The starting design is a helical minibinder of 64 residues, set against a Clp R domain-containing protein from Actinomycetospora.

Target sequence: MPIDRSAAGSWAGLTAAREHAAAQGASSVGTQHVLLALLRREAVESGTVLRGAGADTPAVVAALQGITGVGARPHPVPVERVSVSPRVGALLRRASAGTDAPTDLGVLGQLLEEGGEPSLAHLVLTSLGARRRALVALRGATAAAAVGHEGGELVPG

Starting binder: MSKMEQLIAANERSRAGEISTAEQLREFAEIMGIKVTPEEIKKAERKAPTGDFANLLENILARQ

A model of the two together, with the target as the first chain:
């Protein structure tokens, strides 16, 4: 099956991120929508890290509303009109370094480690006191995944 | 007062009608140490409070 060779288009969570953006009346996917996608039920590993750090979906939504005001009365846009912002595109490319498709944990790692410049996701997680706790939990989850792969194959990083 | 407390307070004032969405963008940028353009001010006036206003905030953060 042909796959979009752009790493940004191959992340499984991107559909959920676009849905969150559309529901909030945003014409592009921002880091806040990536964060919400990583909390979806199907994103088991990243959701476990985030919820354990105190950043569950209601807390993230409330923090986002507290910083931006978004969420009081959204005017949804059609999901097919939602693009991927350059910042999210770059984040997804970093998460897929050496692979065709980033994993949810890889995307979460890039979301938490974005350079010296904060994103909305960073601000939300910081407001919840969750960013450092999530980083610690992510390192544990990544180490467990690496052990699982040692038994069968090398996973490019 | 932390940057986060300042950002939240500015949003509360904007939601209360004490400052406009354009003033909120200016305060956000000032708190974060980022310059905003007249075009960004115009966008803020049209977008508030929508998901595109949040994306505007995200975009100004991304400049540095």
């Amino acid at each position: 099956m042909p796959i979009d060779r752009s790493a940004a288009g191959s992340w499984a969570g991107l559909t959920a991120a676009r849905e969150h953006a559309a529901a909030q009346g945003a014409s592009s996917v921002g880091t806040q929508h990536v964060l919400l996608a990583l909390l979806r039920r199907e994103a088991v590993e990243s959701g476990t890290v985030l919820r354990g750090a105190g950043a569950d979906t209601p807390a993230v939504v409330a923090a986002l509303q507290g910083i931006t005001g978004v969420g009081a009365r959204p005017h949804p846009v059609p999901v097919e009109r939602v693009s991927v912002s350059p910042r999210v595109g770059a984040l997804l490319r970093r998460a897929s370094a050496g692979t065709d498709a980033p994993t949810d944990l890889g995307v979460l790692g890039q979301l938490l480690e974005e350079g010296g410049e904060p994103s909305l996701a960073h601000l939300v997680l910081t407001s919840l006191g969750a960013r450092r706790r999530a980083l610690v939990a992510l390192r544990g989850a990544t180490a467990a995944a690496a052990v699982g792969h040692e038994g069968g194959e090398l996973v490019p990083g | 007062m932390s940057k986060m407390e300042q950002l939240i307070a500015a949003n509360e004032r904007s939601r209360a009608g004490e400052i406009s969405t354009a003033e909120q963008l200016r305060e956000f940028a000032e708190i974060m140490g980022i310059k905003v353009t007249p075009e960004e001010i115009k966008k803020a006036e049209r977008k508030a409070p929508t998901g595109d206003f949040a994306n505007l905030l995200e975009n100004i953060l991304a400049r540095q």

All structures and binding outcomes here are computed predictions, untested by experiment.

The binder sits mainly on its first and fourth helices. In the first, Asn11 hydrogen-bonds to the backbone of target Gln65, Gly66 and Gly69. In the fourth, Asp52, Asn55 and Glu58 hydrogen-bond along the target's Ser27 to Gln32 stretch, while Leu61 rests against target Pro118, Ser119 and Leu120. Every replacement below is in the binder.

Could changing arginine 15 to glutamine and leucine 61 to aspartate weaken the interaction? Yes, it is predicted to weaken greatly. Position 15 only grazes the target either way. Asp61 abandons leucine's packing for a salt bridge with target Arg87, and the binder shifts, losing hydrogen bonds elsewhere. The charge pair apparently cannot repay those losses.

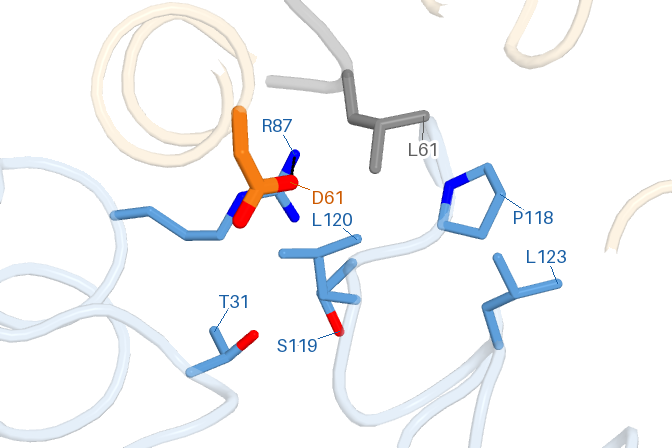
Leucine 61 (gray, old) to aspartate (orange, new), with target residues including Arg87 and Leu120 in blue. Dashes in these pictures mark polar contacts in a single prediction; a bond that most other predictions lack is treated as absent in the text.

Does changing asparagine 11 to arginine and alanine 54 to phenylalanine compromise binding? Yes, predicted binding suffers severely, and no reliable pose emerges. Asn11 lay against the target backbone and Ala54 against target Thr68 and Val70, so either larger side chain may lack room.

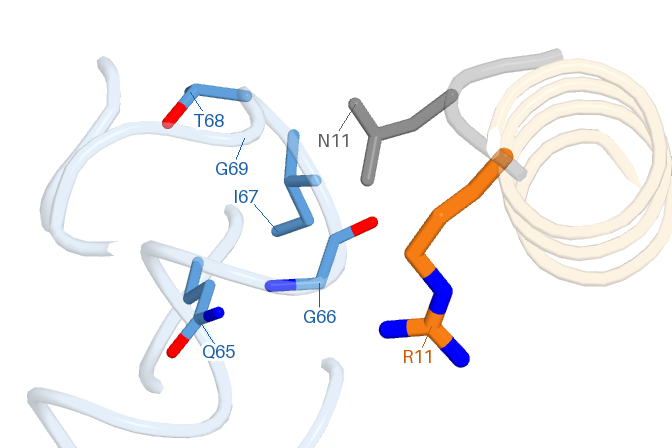
Asparagine 11 to arginine, beside target Gln65 through Gly69.

Would the variant changing leucine 7 to tyrosine and arginine 15 to glutamate bind the target better or worse than the starting design? Far worse, by prediction. In the first helix, Tyr7 presses on target Ile67 and Leu123, which leucine only brushed, while Glu15 stays peripheral. Binder Asn11, Leu61 and Gln64 each lose some packing, so the ring may gain its contact at their expense.

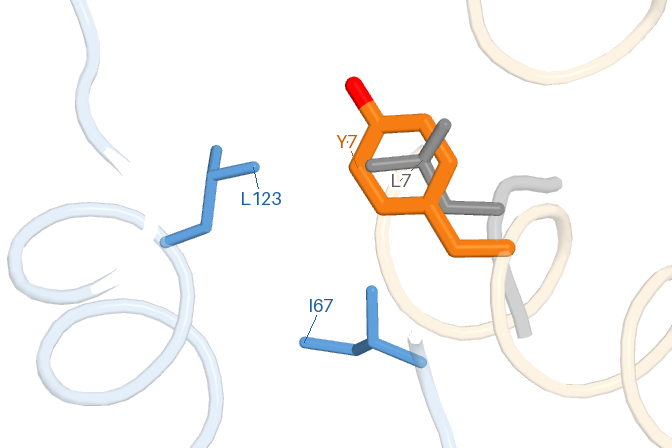
Leucine 7 to tyrosine, beside target Ile67 and Leu123.

How should changing proline 49 to glutamate and leucine 57 to methionine affect complex formation? It is predicted to be favored, and this variant becomes the best design so far. In a binder loop, Glu49 trades proline's contact with target Gly69 for a salt bridge to target Arg73. Met57 keeps leucine's place against target Thr68. The charge pair or the more flexible packing could be responsible.

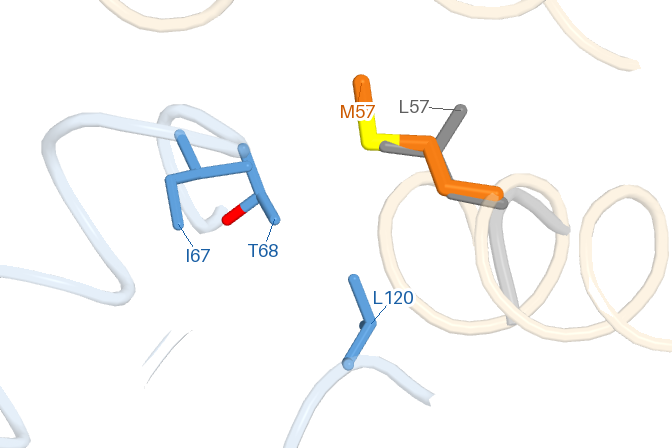
Leucine 57 to methionine, near target Ile67, Thr68 and Leu120.

Is the variant changing methionine 32 to glutamine and leucine 61 to glutamine a poorer binder than the best design so far? Yes, it is predicted to be much poorer. Second-helix position 32 loses its hold on target Leu123, and Gln61 merely skims target Pro118 and Ser119. Polar amides seem ill suited to this largely nonpolar patch.

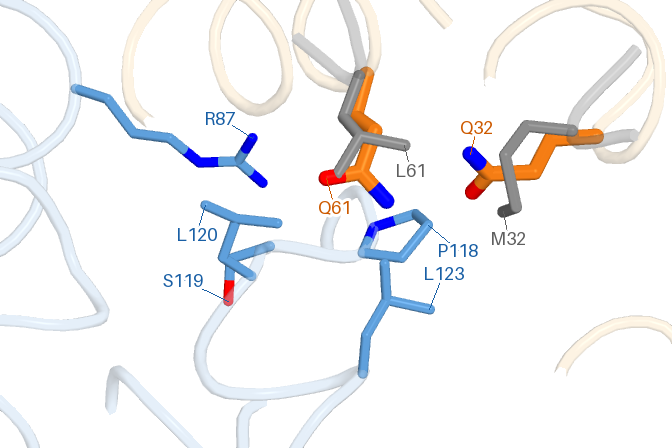
Leucine 61 to glutamine and methionine 32 to glutamine, near target Pro118, Ser119 and Leu123.

Does changing asparagine 11 to glutamine and aspartate 52 to histidine help or hurt? It hurts predicted binding badly, leaving no dependable pose. Asn11 bonded to the target backbone, and Asp52 to both backbone and side chain of target Ser27. Hydrogen bonds need precise geometry, which the larger replacements may miss.

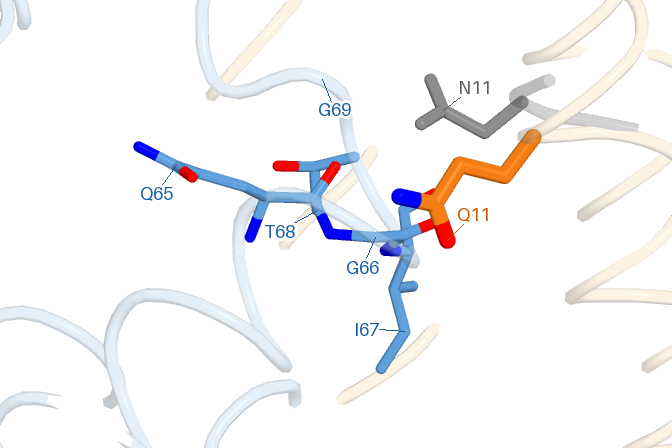
Asparagine 11 to glutamine, beside target Gln65 through Gly69.

Could changing leucine 7 to arginine and asparagine 55 to proline weaken the interaction? Yes, a large loss is expected, and the binder cannot be placed with confidence. Arginine brings charge to where Leu7 lay against target Ile67. Proline cannot reproduce asparagine's hydrogen bonds to target Ser28 and Gln32, and may distort the fourth helix.

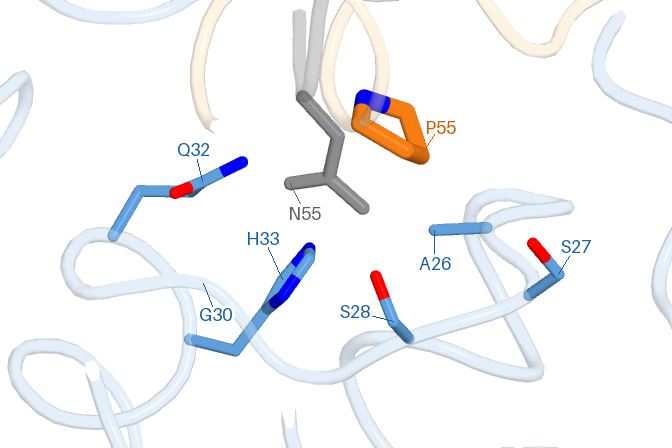
Asparagine 55 to proline, near target Ser28 and Gln32.

Does changing isoleucine 8 to valine and aspartate 52 to phenylalanine compromise binding? Yes, modelled binding is weaker. Position 8 stays marginal, while Phe52 forfeits the hydrogen bonds to target Ser27 and hardly reaches the target. The binder gains contacts at target Gly69 but loses bonds to target Arg73 and Gln32, suggesting that a polar anchor has loosened.

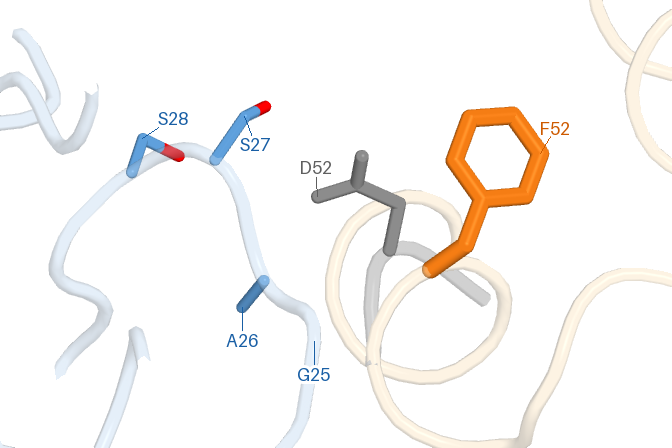
Aspartate 52 to phenylalanine, beside target Gly25 through Ser28.

Would the variant changing methionine 32 to phenylalanine and glutamate 58 to serine bind better or worse than the best design so far? It is predicted to bind far worse. Glu58 hydrogen-bonded to target Thr31 and the backbone of target Leu120, and paired with target Arg87. Short, neutral serine probably cannot span that site, and in a shifted pose it bonds to the backbone of target Gln24. Phe32 retains little contact with target Leu123.

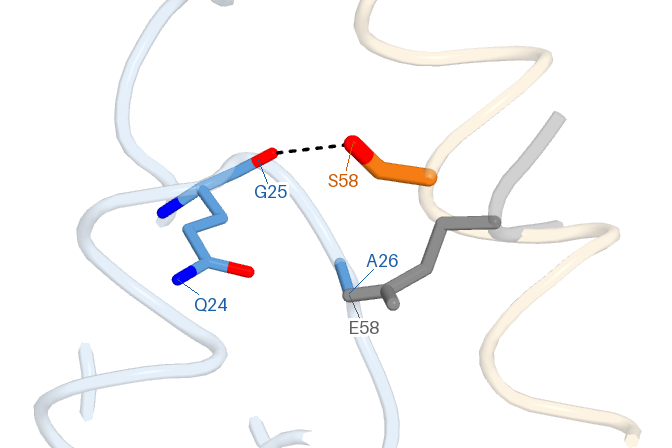
Glutamate 58 to serine, with target Gln24, Gly25 and Ala26.

What should changing aspartate 52 to tryptophan and methionine 57 to tyrosine do to complex formation? It is predicted to be strongly disfavored, with no trustworthy pose. The carboxylate that held target Ser27 is gone, and a rigid ring replaces the flexible chain on target Thr68. Lost bonding and crowding are both plausible causes.

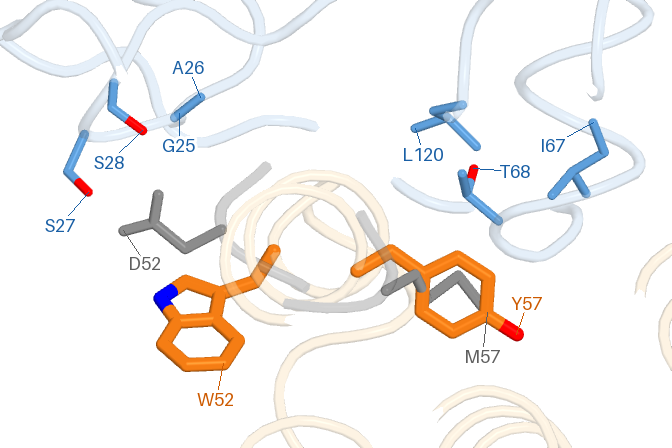
Aspartate 52 to tryptophan and methionine 57 to tyrosine, near target Ser27 and Thr68.

Does changing asparagine 11 to histidine and threonine 50 to leucine give a poorer binder? Yes, a far poorer one by prediction, and its placement is uncertain. Loop residue Thr50 had little target contact, so suspicion falls on losing Asn11's hydrogen bonds. Arginine and glutamine at position 11 fared similarly, though none was tried alone.

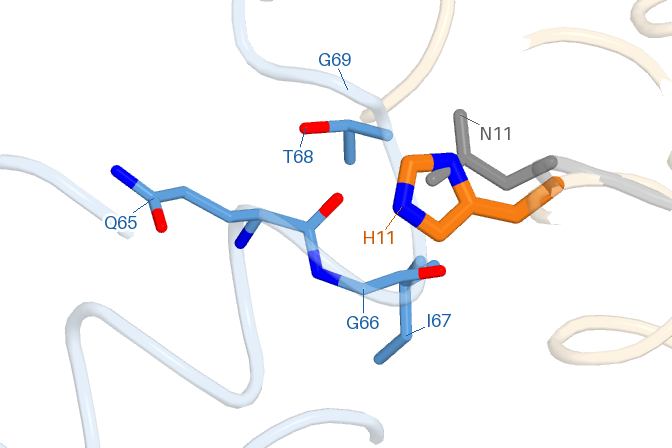
Asparagine 11 to histidine, beside target Gln65 through Gly69.

Does changing aspartate 52 to glutamate and glutamate 58 to glutamine help or hurt? It hurts computed binding greatly. The binder adopts a different pose, with Glu52 away from target Ser27 and Gln58 against target Gln24 and Ala26. Although both replacements are conservative, length may matter at position 52 and charge at 58.

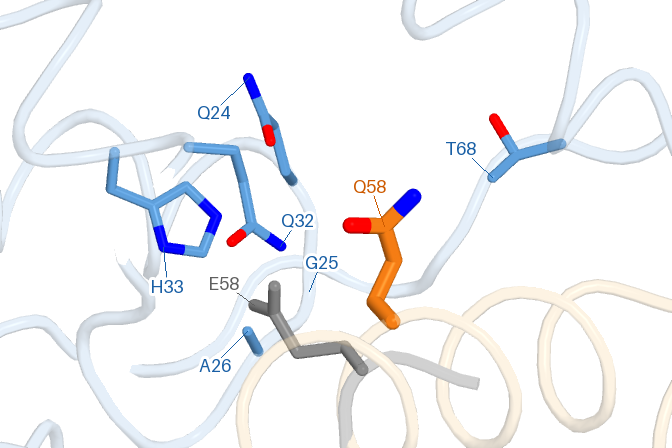
Glutamate 58 to glutamine, with target Gln24 and Ala26.

Could changing alanine 22 to glycine and glutamate 58 to aspartate weaken the interaction? Unlikely; it is predicted to strengthen, and both replacements are carried forward. Asp58 keeps the bonds to target Thr31, Leu120 and Arg87 and adds a backbone hydrogen bond with the last, although binder Glu49 loses its salt bridge. The shorter acid may fit more snugly. Gly22, in the second helix, has no lasting target contact but could act indirectly.

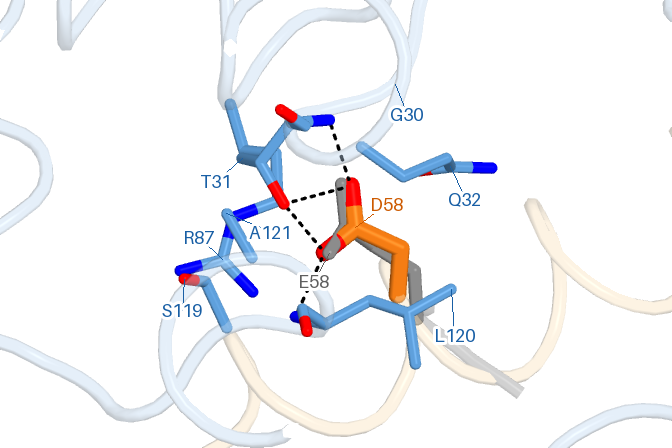
Glutamate 58 to aspartate, among target Thr31, Arg87 and Leu120.

Does changing glutamine 24 to methionine and alanine 62 to aspartate compromise binding? Yes, predicted binding falls sharply. Binder Met24 settles on target Ile67, and Asp62 adds a salt bridge to target Arg87, which alanine simply leaned on, plus a bond to the backbone of target Thr31. However, the pose shifts and binder Asn11 loses part of its grip, which may outweigh these gains.

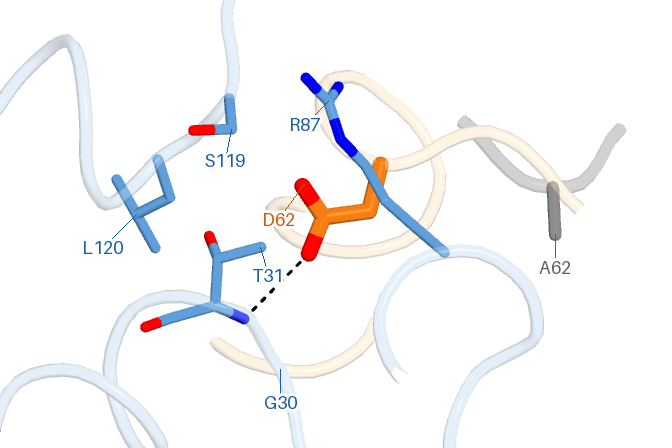
Alanine 62 to aspartate, near target Thr31 and Arg87.

Would the variant changing methionine 4 to valine and asparagine 59 to glutamate hold the target more or less tightly than the best design so far? More tightly, by prediction, so both replacements are kept. Met4 touched target Ile67, Leu123 and Ser127, whereas compact Val4 sits on target Thr126 and Ser127. Binder Ile8 now meets target Ile67, and binder Gly51 gains a backbone bond to target Gly25, suggesting closer seating. Glu59 makes no stable contact, but its share cannot be separated.

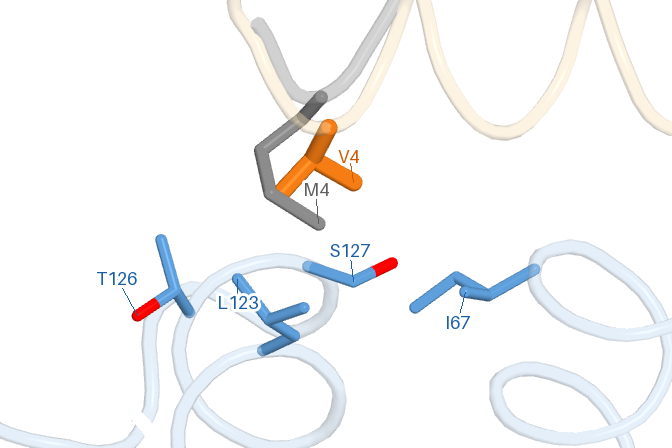
Methionine 4 to valine, near target Leu123, Thr126 and Ser127.

How should changing leucine 25 to isoleucine and threonine 50 to serine affect complex formation? It is predicted to be disfavored. Before and after, second-helix position 25 has no persistent target contact and loop position 50 only brushes the surface, so the contacts do not explain this result.

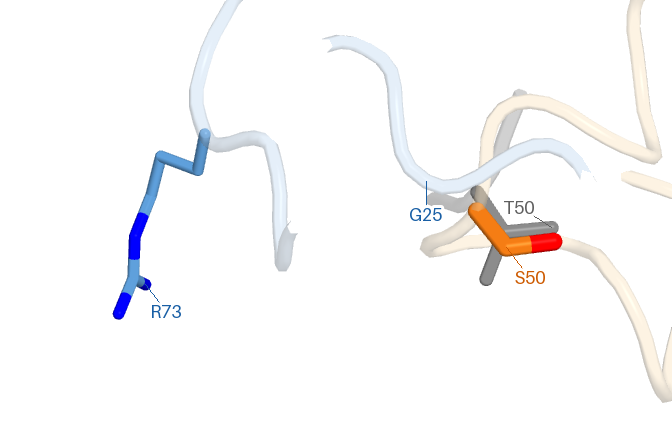
Threonine 50 to serine, near target Gly25 and Arg73.

Does changing serine 14 to arginine and isoleucine 41 to valine give a poorer binder? No, the prediction is about equivalent, and the replacements are not kept. Arg14 just reaches target Thr68 and Gly69, while third-helix Val41 stays off the interface. Binder Gln24 gains a bond to the backbone of target Thr68 as binder Asn11 loses one to target Gly69, perhaps an even trade.

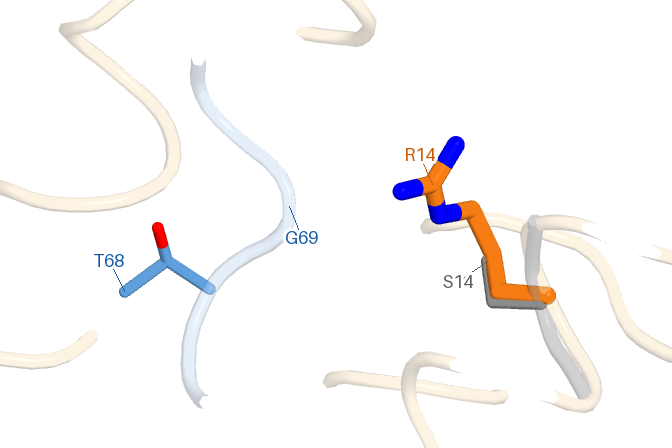
Serine 14 to arginine, near target Thr68 and Gly69.

The best design overall carries Val4, Gly22, Glu49, Met57, Asp58 and Glu59. It is predicted to bind far better than the start, with a confidently modelled interface in which Glu49 again pairs with target Arg73.

Final binder: MSKVEQLIAANERSRAGEISTGEQLREFAEIMGIKVTPEEIKKAERKAETGDFANLMDEILARQ

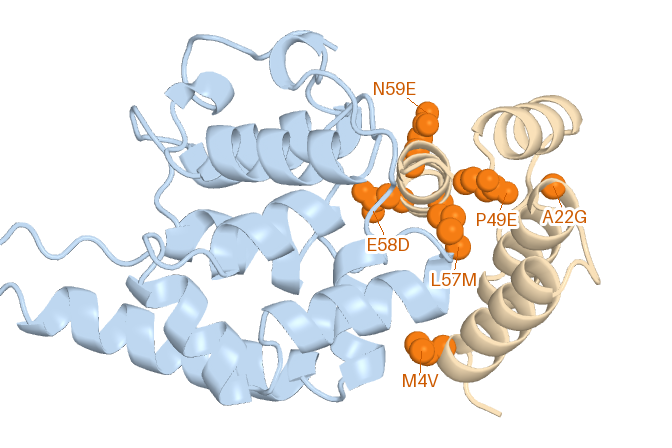
The final complex, with the target pale blue, the binder pale orange and side chains that differ from the start as orange spheres.

Against this target, the predictions favor short polar side chains that reach exposed backbone: binder Asn11 at target Gln65, Gly66 and Gly69, Asp52 at target Ser27, and Asn55 at target Ser28. They also favor an acid at position 58, aspartate in the best design, linking target Thr31, Arg87 and Leu120. Around these anchors they favor nonpolar packing, with binder Leu7 and Ile8 on target Ile67, binder Ala54 and Met57 on target Thr68, binder Phe28, Met32 and Leu61 over the target's Pro118 to Leu123 patch, and a compact residue at position 4.

Since replacements always come in pairs here, individual blame remains an inference. Still, the predictions argue against enlarging binder positions 11, 52 or 54, neutralizing 58, making 32 or 61 polar, putting proline at 55, or gaining a salt bridge at the cost of the established pose.